# Shaping a nanobody against a hemerythrin domain

The target is a hemerythrin domain-containing protein from Bacillota, and the sequence used may be just one of its domains. The binding site is a helical surface where hydrophobic side chains lie among charged ones.

Target sequence: MGNLDMLKKQHEEVLALIKTIRGMVAEHPEEKSKEIAFHINALSGKLKMHLMSEDQFLYPSLMQSRSQTIRNTAQTFNREMGNLAQLFHSFAQQYNTPSKIIQNKHQFIAESQKIFRLIEERTKNEDTKLYPLITAK

Starting nanobody: QVQLQESGGGLVQPGGSLRLSCAASGDTSNLIEMGWYRQSPGKQRELVATIDVLGLADHVYSVKGRFTISRENAKNAWYLQMNSLKPEDTGVYYCHAFGLLNRESWGQGTQVTVSS

Every statement about binding rests on calculation, with both structures and outcomes computed rather than measured. Numbering runs sequentially along each chain, without an antibody scheme. Each round mutates the template, the best nanobody so far, in its binding loops CDR1, CDR2 or CDR3.

## Charged and hydrophobic contacts across the loops

Problem 1. What does D52E+L54F, in CDR2, do to the starting nanobody?

Solution. The pair is predicted to impair binding. In the template, D52 rests against target L118, near the like-charged E121, while L54 meets target E80, L118 and E121. A longer acid might worsen the repulsion, but the variant cannot be placed reliably, and this round alone cannot separate the mutations.

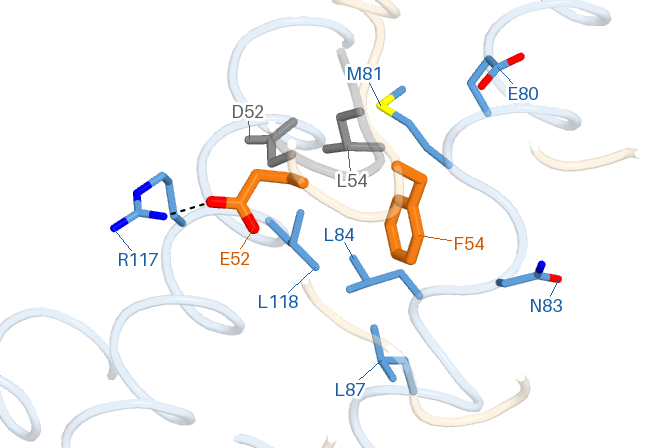
D52E+L54F near target E80, L84, R117 and L118, with old side chains gray, new ones orange and target residues blue. Each close-up shows one of several predicted models, with close polar atoms joined by dashes; the discussion ignores those that don't recur across predictions.

Problem 2. How does N30Y+L100K, spanning CDR1 and CDR3, fare?

Solution. Predicted affinity decreases sharply. Binder N30 only grazes target L87 and S90, whereas L100 nestles against target L87, F91 and E111. The new contacts are uncertain. Putting a charge on a largely hydrophobic patch is plausibly costly, though the tyrosine may contribute.

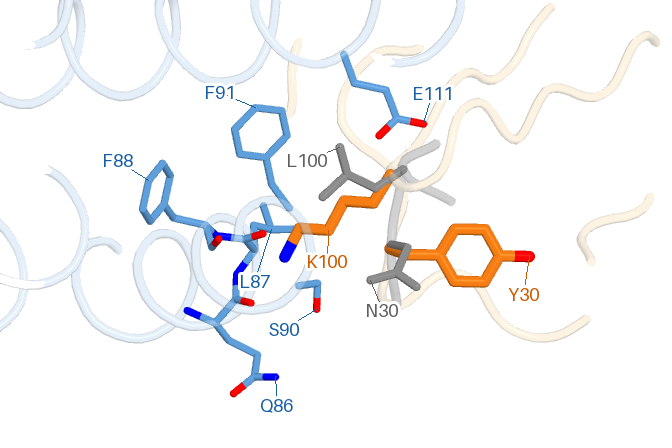
N30Y+L100K laid onto the template's pose, near target L87, S90, F91 and E111.

Problem 3. What follows from E33D in CDR1?

Solution. This mutation is predicted to diminish binding greatly. Binder E33 forms salt bridges with target K114 and R117, and with D33 no dependable complex emerges. Aspartate keeps the charge but is one methylene shorter, which suggests that reach matters here.

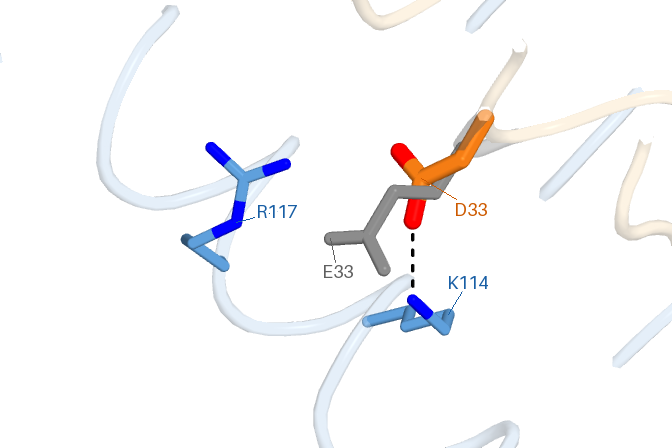
E33D beside target K114 and R117.

Problem 4. What is the effect of L100F in CDR3?

Solution. It is predicted to impair binding. Leucine fits against target L87, F91 and E111, while the phenylalanine variant's placement is unresolved. Both side chains are hydrophobic, so the patch may prefer leucine's smaller, branched shape.

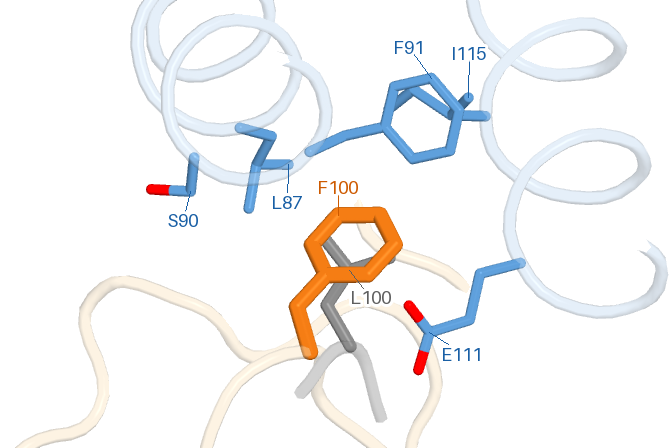
L100F among target L87, S90, F91, E111 and I115.

## CDR2 position 54 and the CDR3 contacts

Problem 5. What happens with L54F alone?

Solution. Predicted affinity increases, and this variant becomes the template. Binder F54 keeps leucine's contacts with target E80 and L118, loses E121 in this model, and adds M81 and L84. The ring seems to cover more hydrophobic surface. By comparison, D52E appears responsible for the loss in round 1.

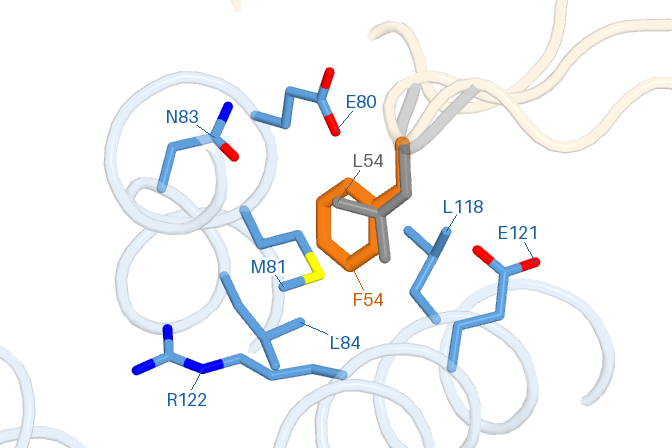
L54F among target E80, M81, L84, L118 and E121.

Problem 6. How does F54S+L101I, in CDR2 and CDR3, compare with the template?

Solution. It is predicted to impair binding severely. Template F54 lies against target E80, M81, L84 and L118, while L101 touches target Q94 and makes a backbone hydrogen bond to E111. The variant has no trustworthy placement. Small, polar serine probably forfeits the ring's packing, but isoleucine's share is unknown.

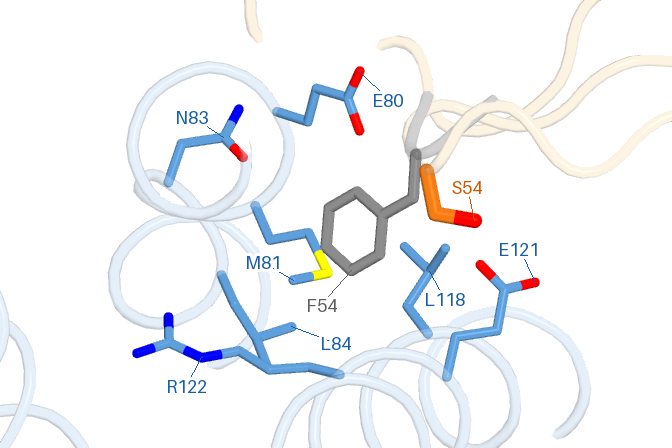
F54S superimposed on the template's pose, near target E80, M81, L84 and L118.

Problem 7. What about F54I+N102S, in the same loops?

Solution. Predicted affinity decreases steeply. Besides removing the ring, this replaces binder N102, which contacts target Q107 and shares a backbone hydrogen bond with E111. Either smaller side chain could leave a gap, although the modelled complex is too uncertain to show one.

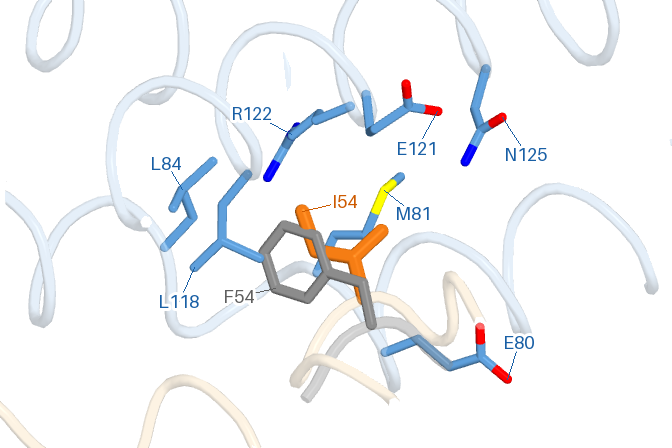
F54I beside target M81, L84, L118 and R122.

Problem 8. Where does F54G+L100F lead?

Solution. The combination is predicted to diminish binding greatly, and its geometry is unclear. Glycine offers no side chain to target M81, L84 and L118, while L100F, by target L87 and F91, is already unfavorable alone. Both hydrophobic contacts may suffer.

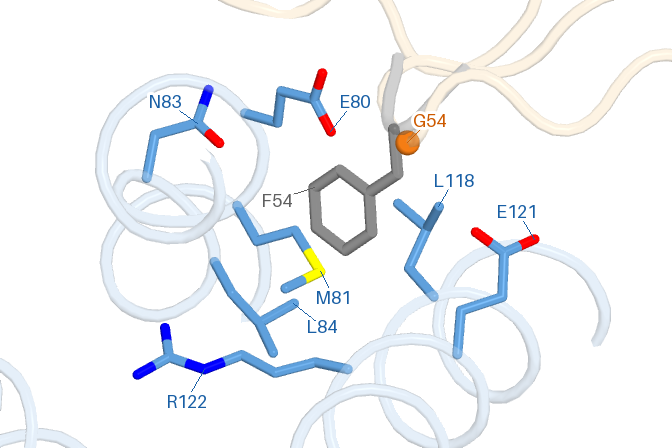
F54G laid onto the template's pose, near target M81, L84 and L118.

## Around target L87 and E111

Problem 9. What does I32M+L101G, in CDR1 and CDR3, do?

Solution. It is predicted to boost binding, and both mutations join the template. Binder I32 contacts target L87, K114 and L118; M32 keeps the latter two and trades L87 for E111 and I115. Binder G101 gives up target Q94 but retains the backbone bond to E111, and L100 gains target S90. Flexible methionine may fit better, or glycine may relax the loop, but neither is tested alone.

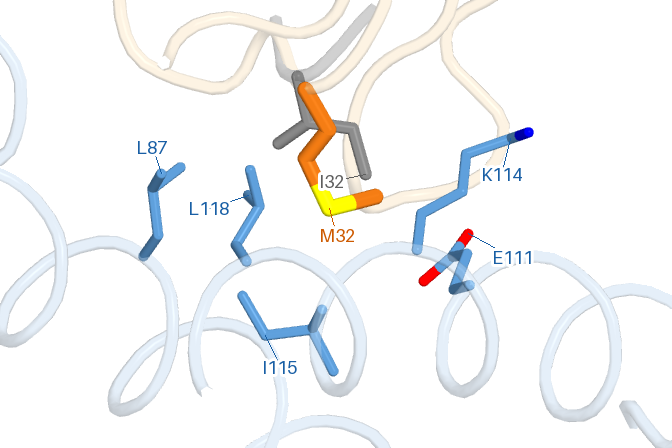
I32M among target L87, E111, K114, I115 and L118.

Problem 10. How does the template respond to F54L+L100F?

Solution. Predicted affinity decreases by a wide margin. Template F54 now touches target E80, M81, L84, L118 and E121, and L100 touches target L87, S90, F91 and E111. The swap yields no reliable contacts, but rounds 4 and 5 suggest that each position receives its less suitable shape.

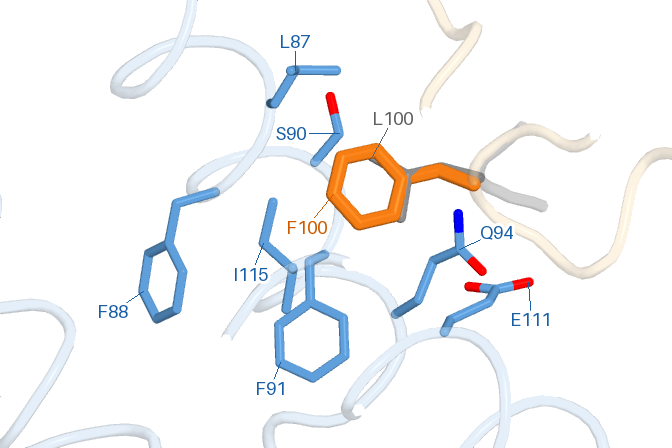
L100F overlaid on the template's pose, near target L87, S90, F91 and E111.

Problem 11. What comes of L31V+G101D, in CDR1 and CDR3?

Solution. The pair is predicted to impair binding severely. Binder L31 merely brushes target L87, while G101 has its backbone bond to target E111. Aspartate could repel that glutamate or restrict the loop, though without a credible model of the complex this remains inference.

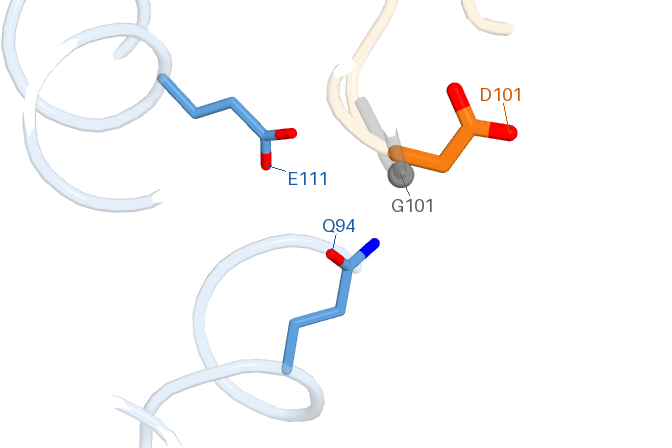
G101D laid onto the template's pose, beside target Q94 and E111.

## Polar contacts and the surroundings of target L118

Problem 12. What does S29R+D52N, in CDR1 and CDR2, change?

Solution. Predicted affinity is essentially unchanged, so the template stays. Binder S29 skims target L87, whereas R29 makes a backbone hydrogen bond to target N83. Binder N52 keeps target L118 and replaces the like-charge encounter with E121 by a hydrogen bond. Elsewhere, L56 gains target R117 and L100 loses target S90. The contacts look more favorable overall and do not explain the tie.

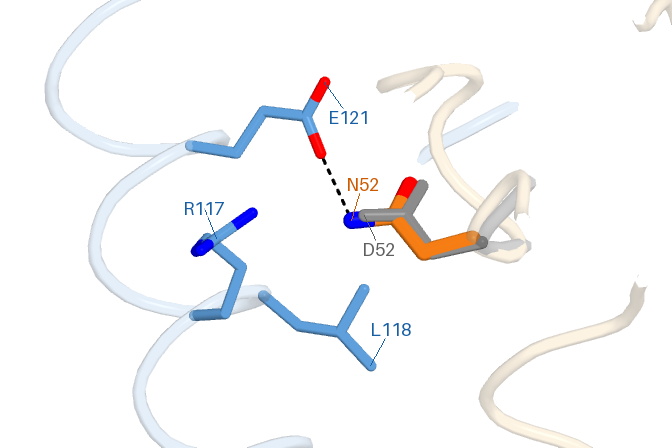
D52N beside target R117, L118 and E121.

Problem 13. How does L56P+F98Y, in CDR2 and CDR3, fare?

Solution. It is predicted to improve binding and becomes the template. Binder P56 largely withdraws from target E121. Like F98, Y98 lies against target E111 and K114; it loses A110 but adds a hydrogen bond to E111, for which its hydroxyl is well suited.

Other contacts shift too. Binder D52 escapes target E121 and forms a salt bridge with R117, F54 reaches target R122, and S29 gains a backbone bond to target N83, while M32 loses target E111 and L118. The benefit could come from the tyrosine, from proline reshaping CDR2, or from both.

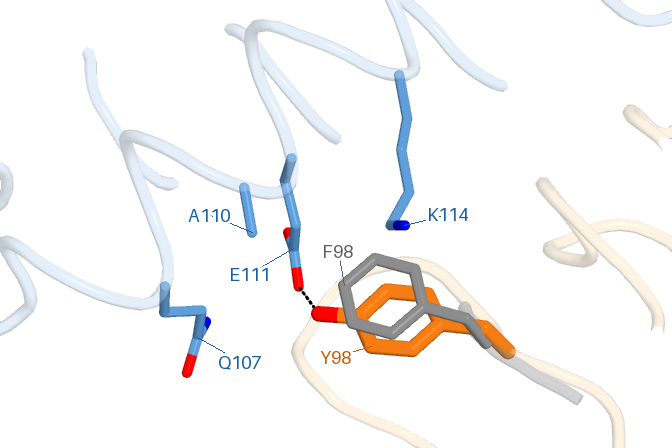
F98Y among target Q107, A110, E111 and K114.

Problem 14. What is the effect of V53M in CDR2?

Solution. This mutation is predicted to diminish binding. Valine sits against target L118, which methionine scarcely contacts despite its length. A compact, branched side chain apparently fits better.

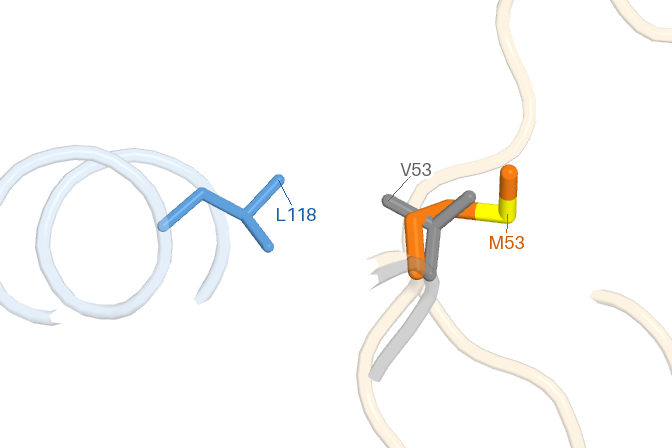
V53M beside target L118.

Problem 15. What happens with S29T+L31V in CDR1?

Solution. Predicted affinity holds about level, and the template is kept. Binder position 29 retains its backbone bond to target N83, and position 31 still only grazes target L87. A new salt bridge from binder R71 to target E80 brings no evident net gain. The tolerance of L31V here points toward G101D as the likelier liability in round 11.

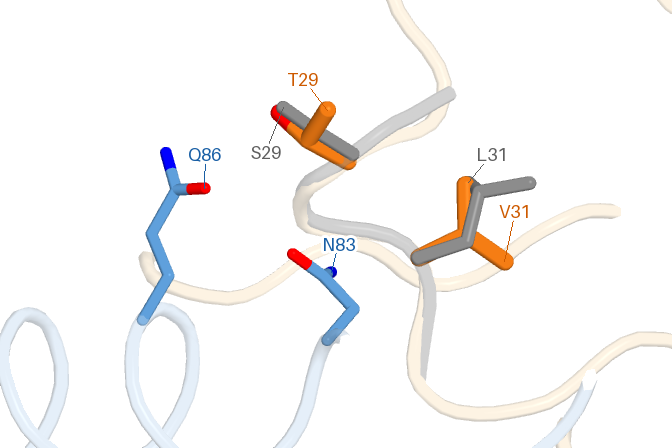
S29T+L31V near target N83 and Q86.

## The whole interface

The best design comes from round 13 and carries I32M+L54F+L56P+F98Y+L101G. Its predicted affinity is far above that of the starting nanobody, and its interface is modelled with confidence.

Final nanobody: QVQLQESGGGLVQPGGSLRLSCAASGDTSNLMEMGWYRQSPGKQRELVATIDVFGPADHVYSVKGRFTISRENAKNAWYLQMNSLKPEDTGVYYCHAYGLGNRESWGQGTQVTVSS

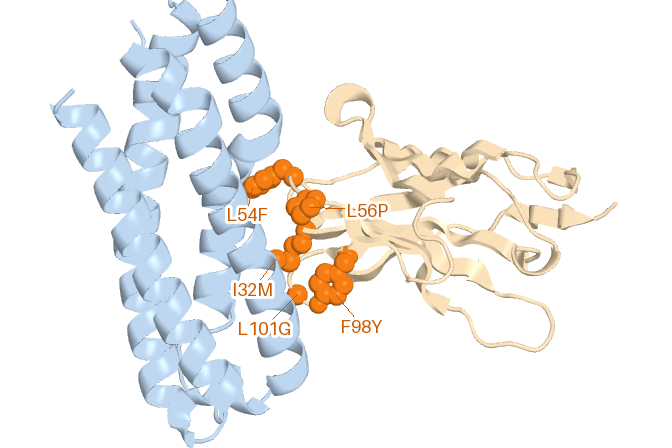
The final complex, with the target pale blue, the binder pale orange and side chains that differ from the start as orange spheres.

The predictions favor hydrophobic side chains of particular shapes: an aromatic ring at binder 54 against target M81, L84 and L118, compact valine at 53 against target L118, and leucine at 100 against target L87 and F91. They also favor glutamate at binder 33, long enough to bridge target K114 and R117.

Target E111 draws hydrogen bonds from binder Y98 and, through the backbone, from G101 and N102. Binder M32 covers target L87, K114 and I115, and D52 pairs with target R117. M32 with G101, and P56 with Y98, are supported only as pairs, while binder positions 29 and 31 appear tolerant.

The predictions argue against shortening the acid at binder 33, lengthening it at 52, placing methionine at 53, giving up the ring at 54, or adding one at 100. Less certainly, they also disfavor lysine at 100 and aspartate at 101.